# Side-chain changes in a minibinder for the RimO TRAM domain

The target is the TRAM domain of ribosomal protein uS12 methylthiotransferase RimO from Porphyromonas gingivalis.

Target sequence: EAKIGSRLHVVIDRAEDGFYVGRTEYDSPEVDPEVLIPFVSGQELNPGRFYMAEVTGAEPFDLYARIVD

Starting minibinder, the first parent: SPAGLAAERARRIRLAHDQRIMYAEQWVEENAGKNLSKAEKKEGLRQAVRKSRKNFSGEEIMEAAISDEFKARLMELANQ

Modelled complex:
Amino acid sequence: EAKIGSRLHVVIDRAEDGFYVGRTEYDSPEVDPEVLIPFVSGQELNPGRFYMAEVTGAEPFDLYARIVD
Amino acid sequence: SPAGLAAERARRIRLAHDQRIMYAEQWVEENAGKNLSKAEKKEGLRQAVRKSRKNFSGEEIMEAAISDEFKARLMELANQ
């Protein structure tokens, strides 16, 4: 599964409940979690665009990440 | 004080961790006896855990997500 500290490309689908929700470039049938990226003041992410993100948490059904520069 | 702020942050992270478990457990109880598919259970648990987003900051949730205890408990619940 995805490792904390690893980096991956995420495309943003939507925003909800204080998080951006996206998908990874590694979209396989066995591992297809959504990626939750919390809102950060001064950061605005556009749907449909890829961003580089660093995984900060990995759960059985969800990934958490933050955008890296 | 810095020590007081750190203690409060740790308390909030622990509360987030516990609430996420509580929501998952509540979902299992509410859906006990239903003949749900594996995919339906996974989605239900996923959405139940996500409810904590309304009560905690993204940082608190992300810090709580770094937890082998939570992962183990969630997998136990998913197999019930």
């Amino acid at each position: 599964e995805a490792k904390i500290g690893s980096r991956l490309h995420v495309v943003i689908d939507r925003a909800e409940d204080g998080f951006y929700v996206g998908r990874t470039e590694y979209d396989s049938p066995e591992v297809d979690p959504e990626v939750l990226i919390p809102f950060v003041s001064g950061q605005e992410l556009n749907p449909g665009r890829f961003y580089m993100a660093e995984v900060t948490g990995a759960e059985p059904f969800d990934l958490y990440a933050r955008i890296v520069d | 004080s810095p020590a007081g702020l750190a203690a409060e942050r740790a308390r909030r992270i622990r509360l987030a961790h516990d609430q996420r478990i509580m929501y998952a457990e509540q979902w299992v109880e509410e859906n006990a006896g239903k003949n749900l598919s594996k995919a339906e259970k996974k989605e239900g648990l996923r959405q139940a855990v996500r409810k904590s987003r309304k009560n905690f900051s993204g940082e608190e949730i992300m810090e709580a997500a770094i937890s082998d205890e939570f992962k183990a408990r969630l997998m136990e619940l998913a197999n019930q």

All structures and outcomes here are computed predictions, not measurements, and real binding may differ.

## Mutant 1: I66M/F70V

With I66M/F70V in place, the binder is predicted to underperform the parent by a wide margin. In the parent, Ile66 on helix 3 only grazes target Thr56, while Phe70 on helix 4 rests against target Glu59. The mutant trades a branched side chain for a flexible one and a ring for a small valine. It has no reliable modelled pose, so the cause is unclear, and the parent is kept.

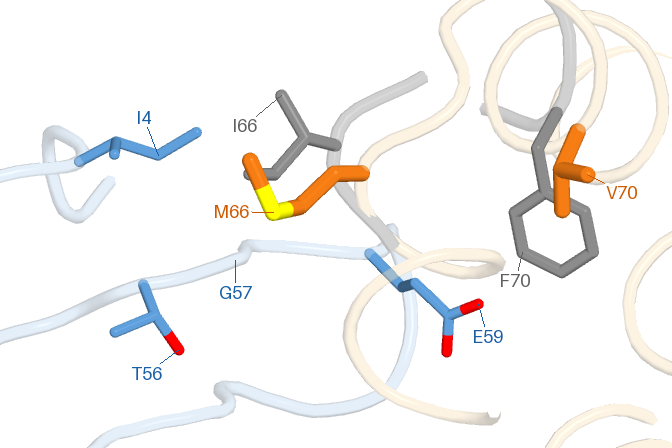
I66M/F70V near target Ile4, Thr56, Gly57 and Glu59, with old side chains in gray, new ones in orange and target residues in blue. The close-ups each come from a single predicted structure, whose polar contacts are dashed; the discussion ignores those that don't recur across predictions.

## Mutant 2: R20M/L74I

The R20M/L74I mutant is expected to show much stronger binding than the parent. On helix 1, Met20 gives up the arginine's salt bridge to target Glu59 and hydrogen bond to target Tyr64. On helix 4, Ile74 lies against target Pro60 and Phe61, as leucine does. Elsewhere, binder Lys42 gains a hydrogen bond to the target's Pro60 backbone, binder Val49 meets target Phe61, and binder Glu63 pairs with target Arg66. The binder may be seated better, though neither change can be credited alone. This mutant becomes the parent.

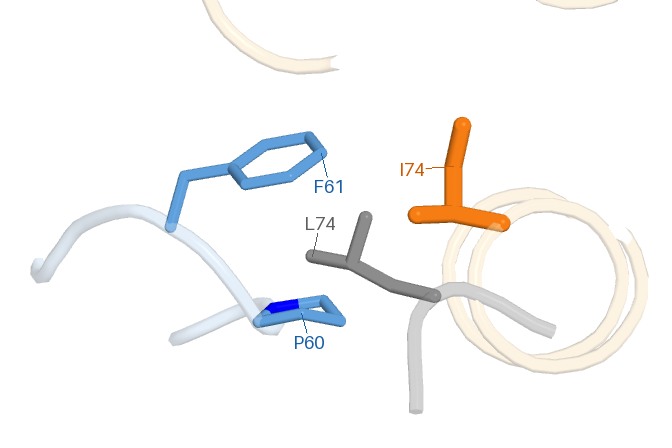
L74I beside target Pro60 and Phe61.

## Mutant 3: R53K/E63K

The R53K/E63K mutant's affinity is estimated to be far lower than the parent's. Binder Arg53, on helix 2, forms salt bridges with target Glu16 and Asp17 and leans on target Phe19. Lysine keeps the charge but lacks the flat guanidinium group. On helix 3, Lys63 replaces the acidic partner of target Arg66 with a like charge. Either change could explain why no dependable pose emerges, and both are dropped.

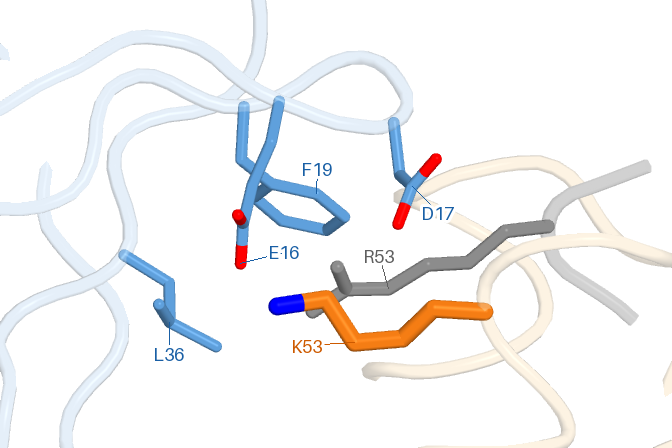
R53K with target Glu16, Asp17, Phe19 and Leu36.

## Mutant 4: R46N

All told, the R46N mutant is predicted to bind far more weakly than the parent. Arg46, on binder helix 2, touches target Phe61 and forms salt bridges with target Glu34 and Asp62. Asparagine keeps only the ring contact, and binder Arg50 and Arg53 also lose their bridges to target Glu16. This acidic patch seems to need a long, positive side chain, and Arg46 stays.

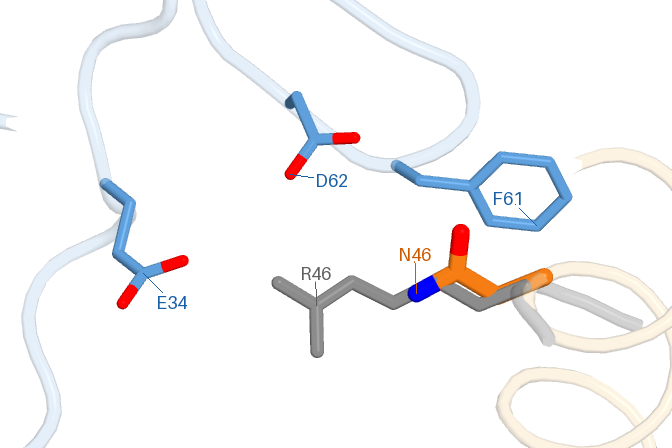
R46N with target Glu34, Phe61 and Asp62.

## Mutant 5: R53K/M62Q

Should R53K/M62Q be made, recognition of the target is expected to deteriorate sharply. Met62, on binder helix 3, nestles against target Pro38, Thr56 and Tyr64. Glutamine is similar in length, but its polar amide probably suits this largely nonpolar surface less well. Because binder Arg53 changes too, and the mutant cannot be placed with confidence, the effects are inseparable. The parent stands.

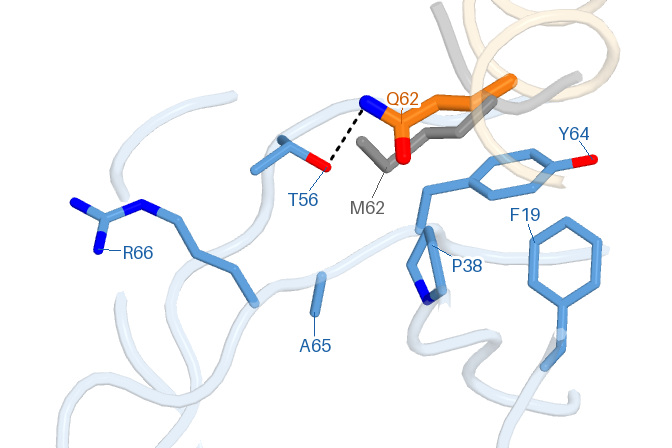
M62Q among target Phe19, Pro38, Thr56 and Tyr64.

## Mutant 6: L45I/E63D

The model suggests that L45I/E63D leaves affinity much lower than before. Ile45, on binder helix 2, still touches target Phe61, but binder Val49 no longer does. Binder Asp63, one methylene shorter than glutamate, loses the salt bridge to target Arg66. Even conservative changes in branching or reach can apparently be costly, and neither is kept.

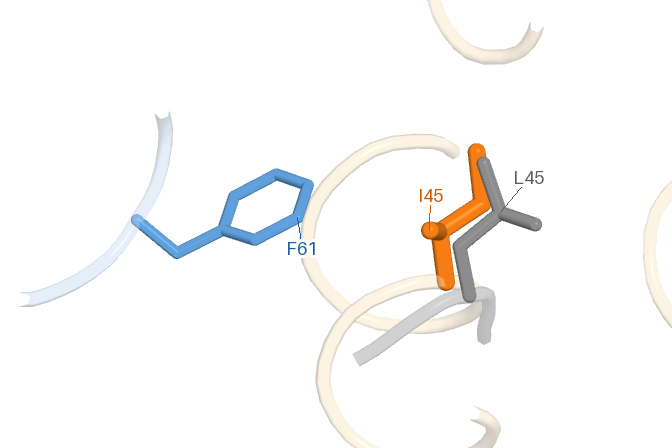
L45I beside target Phe61.

## Mutant 7: R53H/I66T

With R53H/I66T in place, the modelled binder falls far short of the parent. His53 keeps contact with target Phe19 but lacks the bridges to target Glu16 and Asp17, as befits a shorter, mostly neutral residue. In this parent, Ile66 lies on target Thr56, Gly57 and Tyr64; threonine exchanges the Thr56 contact for target Ala58. Binder Arg46 and Arg50 also lose bridges, so weaker charge pairing may contribute. The parent is retained.

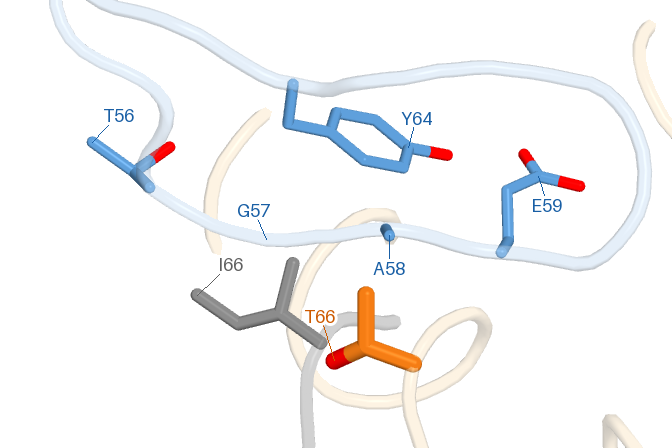
I66T with target Thr56, Gly57, Ala58 and Tyr64.

## Mutant 8: A65M

The A65M mutant is expected to show much weaker binding than the parent. Ala65, on binder helix 3, sits against target Tyr64, and methionine extends to target Glu59 and Phe61 as well. Helix 4 gains some contacts, but binder Lys42 and Glu63 lose their polar links to target Pro60 and Arg66. The extra bulk plausibly shifts a closely fitted interface, so alanine stays.

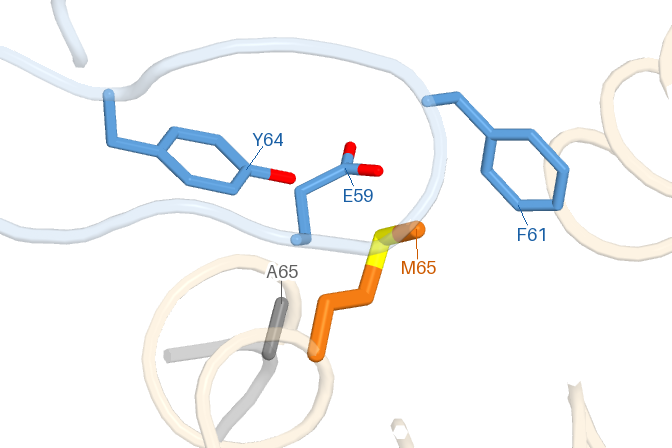
A65M with target Glu59, Phe61 and Tyr64.

## Mutant 9: F70Y

The F70Y mutant's affinity is estimated to be close to the parent's. Binder Phe70 touches target Glu59, whereas tyrosine, with its added hydroxyl, finds no lasting partner. The hydrogen bond from binder Lys42 to target Pro60 also disappears, which suggests that neither contact is essential. The change is not adopted.

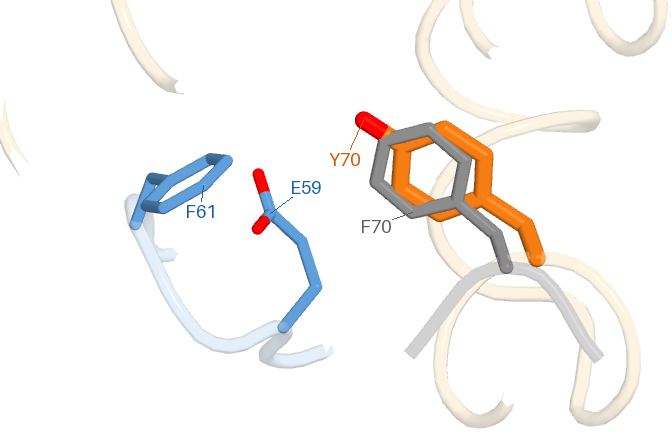
F70Y near target Glu59 and Phe61.

## Mutant 10: A64V/M75E

Overall, the A64V/M75E mutant is computed to bind more weakly than the parent. Position 64, on binder helix 3, has no persistent target contact as either residue. On helix 4, Glu75 loses methionine's contact with target Pro60, a nonpolar ring with little to offer a carboxylate. Binder Lys42, Val49 and Glu63 lose contacts too. An indirect effect of Val64 remains possible, and both changes are discarded.

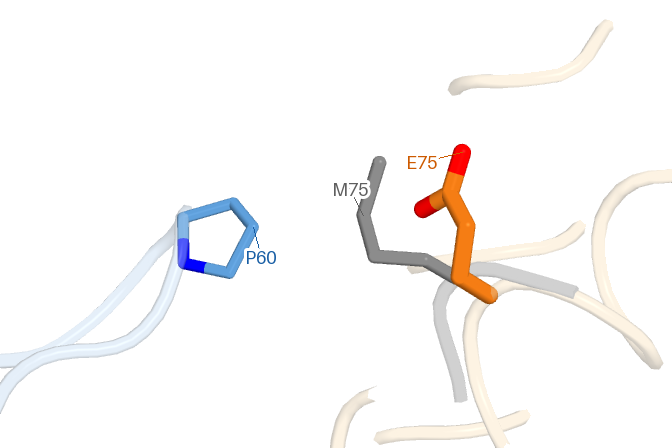
M75E beside target Pro60.

## Mutant 11: R53F

If R53F is made, recognition of the target is predicted to deteriorate. The new ring lies against target Phe19 and Leu36 but cannot reproduce arginine's salt bridges to target Glu16 and Asp17. Binder Arg50 also comes near the like charge of target Arg14. The added nonpolar contact seemingly fails to repay these costs, so the parent is kept.

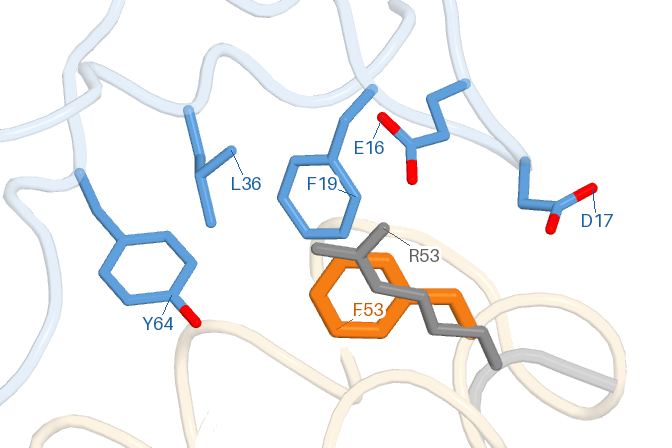
R53F with target Glu16, Asp17, Phe19 and Leu36.

## Mutant 12: R53Y/M62R

The model suggests that R53Y/M62R leaves affinity far lower than before. The binder loses a positive charge beside target Glu16 and Asp17 and gains one where Met62 meets target Pro38, Thr56 and Tyr64. Both could be poor chemical matches, but there is no trustworthy pose to distinguish their effects. Neither is carried forward.

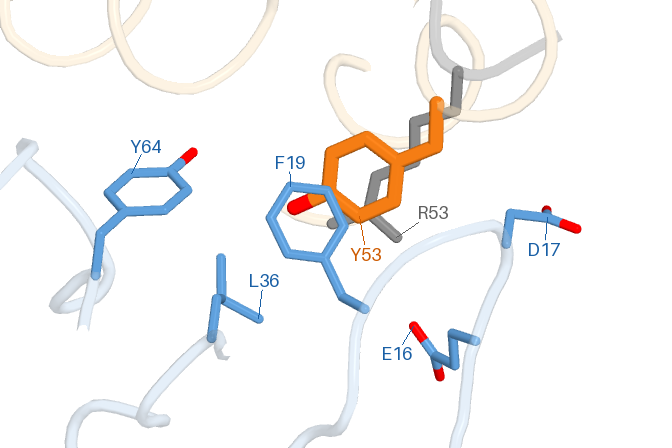
R53Y with target Glu16, Asp17, Phe19 and Leu36.

## Mutant 13: L45V/R53Q

With L45V/R53Q in place, the binder is predicted to do much worse than the parent. Valine shortens the side chain facing target Phe61, and neutral glutamine cannot form salt bridges with target Glu16 and Asp17. Helix 2 may thus lose its hold at separate points, although the model finds no convincing complex to confirm this. The parent is unchanged.

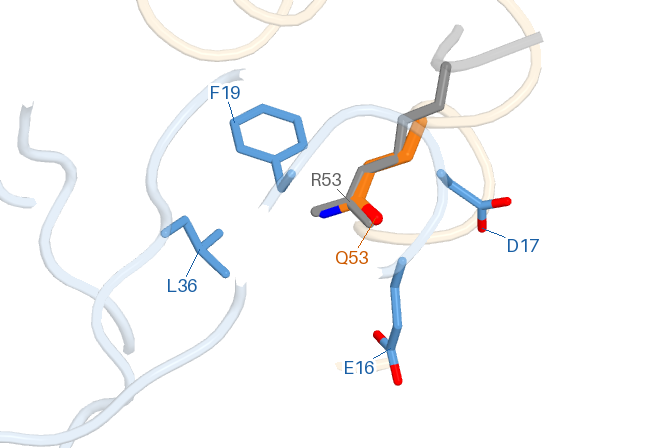
R53Q with target Glu16, Asp17, Phe19 and Leu36.

## Mutant 14: R53W

The R53W mutant is expected to show stronger binding than the parent. Tryptophan surrenders arginine's salt bridges, but its indole spreads across target Glu16, Asp17, Phe19, Val21 and Leu36. Elsewhere, binder Arg46 and Arg50 lose bridges to target Glu34 and Glu16, while binder Lys71 gains a hydrogen bond to the target's Ala58 backbone. The indole probably covers enough surface to outweigh the lost charge pairing, where phenylalanine's smaller ring does not. This mutant becomes the parent.

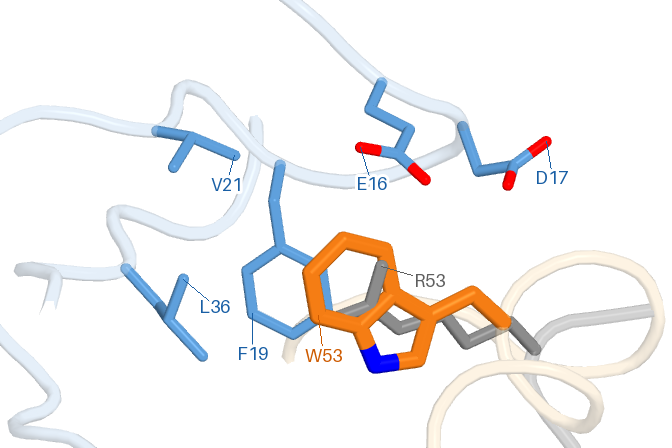
R53W with target Glu16, Asp17, Phe19, Val21 and Leu36.

## Mutant 15: R46L/M62A

The R46L/M62A mutant's affinity is estimated to be far below the parent's. Leucine cannot keep the bridge from binder Arg46 to target Asp62, and alanine removes most of the side chain resting on target Pro38 and Tyr64. No reliable pose results. The outcome agrees with R46N, but the share due to M62A is unknown. Both changes are dropped.

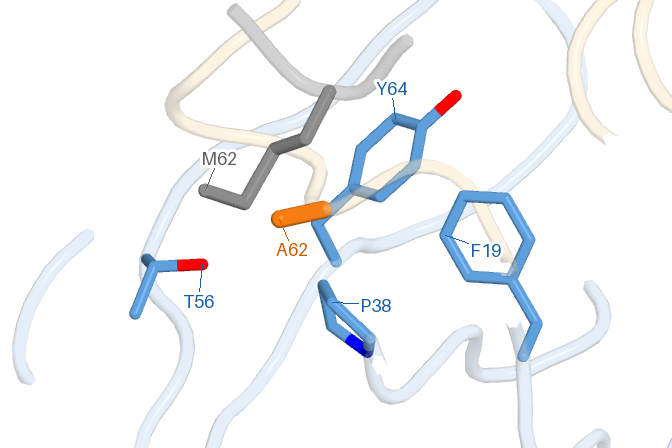
M62A, with the mutant laid onto the parent's pose, near target Phe19, Pro38, Thr56 and Tyr64.

## Mutant 16: W53Y

All told, the W53Y mutant is predicted to bind much more weakly than the parent. Tyrosine touches target Asp17 and Phe19 but no longer covers Glu16, Val21 or Leu36. Binder Lys54, Met62 and Met75 also lose contacts. As with phenylalanine, aromatic character alone seems insufficient without the indole's breadth. Trp53 stays.

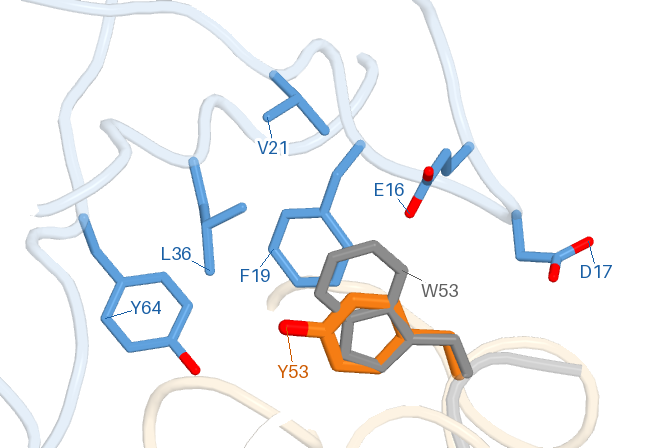
W53Y with target Glu16, Asp17, Phe19, Val21 and Leu36.

## Mutant 17: R50P/M62Q

Should R50P/M62Q be made, recognition of the target is expected to worsen greatly. Binder Arg50 forms salt bridges with target Glu34 and Asp62. Proline removes that charge and, lacking a backbone amide hydrogen, may distort helix 2. Gln62 meanwhile brings a polar group to the site facing target Pro38 and Tyr64. The pose is too uncertain to test either explanation, and the parent stands.

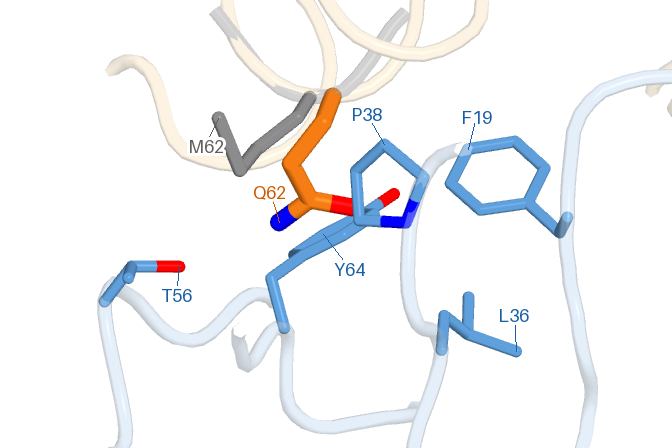
M62Q, with the mutant laid onto the parent's pose, near target Phe19, Pro38, Thr56 and Tyr64.

## Mutant 18: M20R/F70S

The model suggests that M20R/F70S leaves affinity higher than before. Binder Met20 has no lasting partner, whereas arginine restores the salt bridge to target Glu59. Position 70 makes no stable target contact as phenylalanine or serine, and binder Arg46 regains its bridge to target Glu34. Better charge pairing is a plausible cause, but the two changes are not tested separately. This mutant becomes the parent.

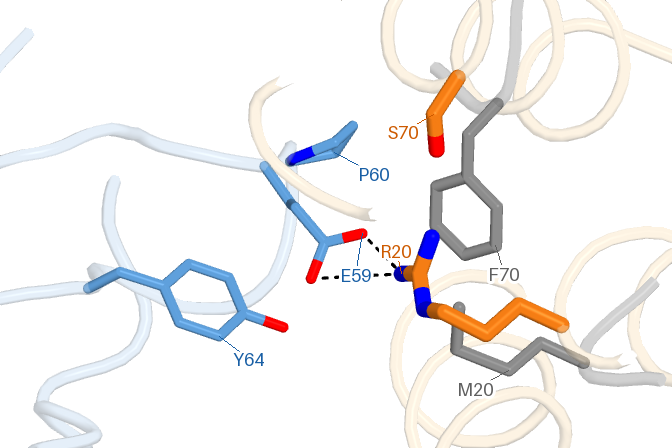
M20R/F70S with target Glu59, Pro60 and Tyr64.

## Mutant 19: G58Y

With G58Y in place, the binder is predicted to roughly match the parent. Gly58, on binder helix 3, only skims the target. Tyrosine reaches target Phe19, Leu36, Ile37, Pro38 and Tyr64 and forms hydrogen bonds to the target backbone at Leu36 and Ala65. However, binder Lys54, Met62 and Ile74 lose their links to target Asp17, Pro38 and Pro60, respectively. Gains and losses may cancel, and the change is not adopted.

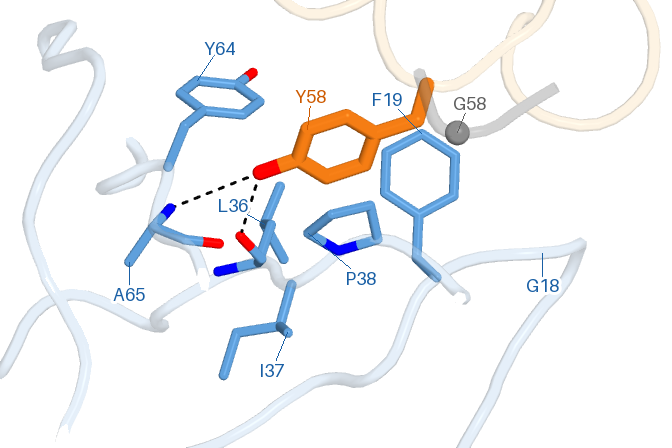
G58Y among target Phe19, Leu36, Ile37, Pro38, Tyr64 and Ala65.

## The resulting design

The best design is mutant 18, which differs from the start by R53W/F70S/L74I, position 20 having returned to arginine. It has a confidently modelled interface and is predicted to bind far better than the starting design.

Final sequence: SPAGLAAERARRIRLAHDQRIMYAEQWVEENAGKNLSKAEKKEGLRQAVRKSWKNFSGEEIMEAAISDESKARIMELANQ

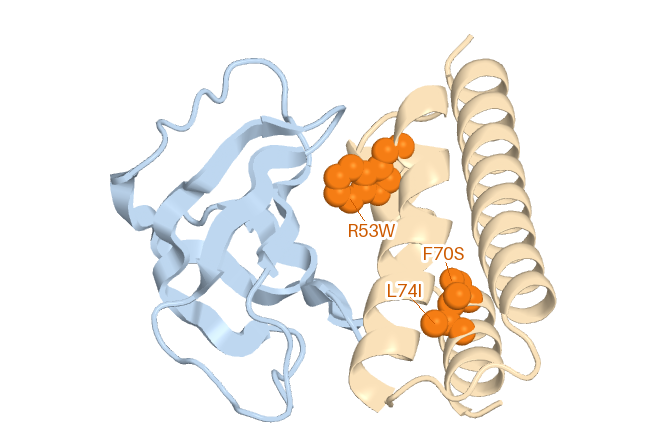
The whole final complex, with the target in pale blue, the binder in pale orange and side chains that differ from the start as orange spheres.

## What the target wants from a binder

The predictions favor long, positive side chains facing the target's acidic residues. Binder Arg46 and Arg50 pair with target Glu34 and Asp62, binder Lys54 with target Asp17, and binder Arg20 with target Glu59. The evidence is clearest for Arg46, which is tested alone. In the opposite sense, binder Glu59 and Glu63 pair with target Arg66.

At binder position 53, the predictions favor tryptophan, whose broad ring covers the target surface around Phe19 and Leu36. Arginine comes next, ahead of the smaller aromatics. Nonpolar side chains supply much of the rest: binder Leu45, Val49 and Ile74 gather around target Phe61, binder Ile61 meets target Phe19, and binder Met62, Ala65 and Ile66 line target Tyr64. Binder position 70 need not be aromatic, at least alongside Arg20.

The predictions argue against a short, neutral residue at binder position 46 or added bulk at 65. Replacing binder Met62, shortening or reversing the charge of Glu63, and putting proline in helix 2 also fare poorly, though only in paired changes. New contacts alone do not ensure a better predicted binder, particularly when they displace existing ones.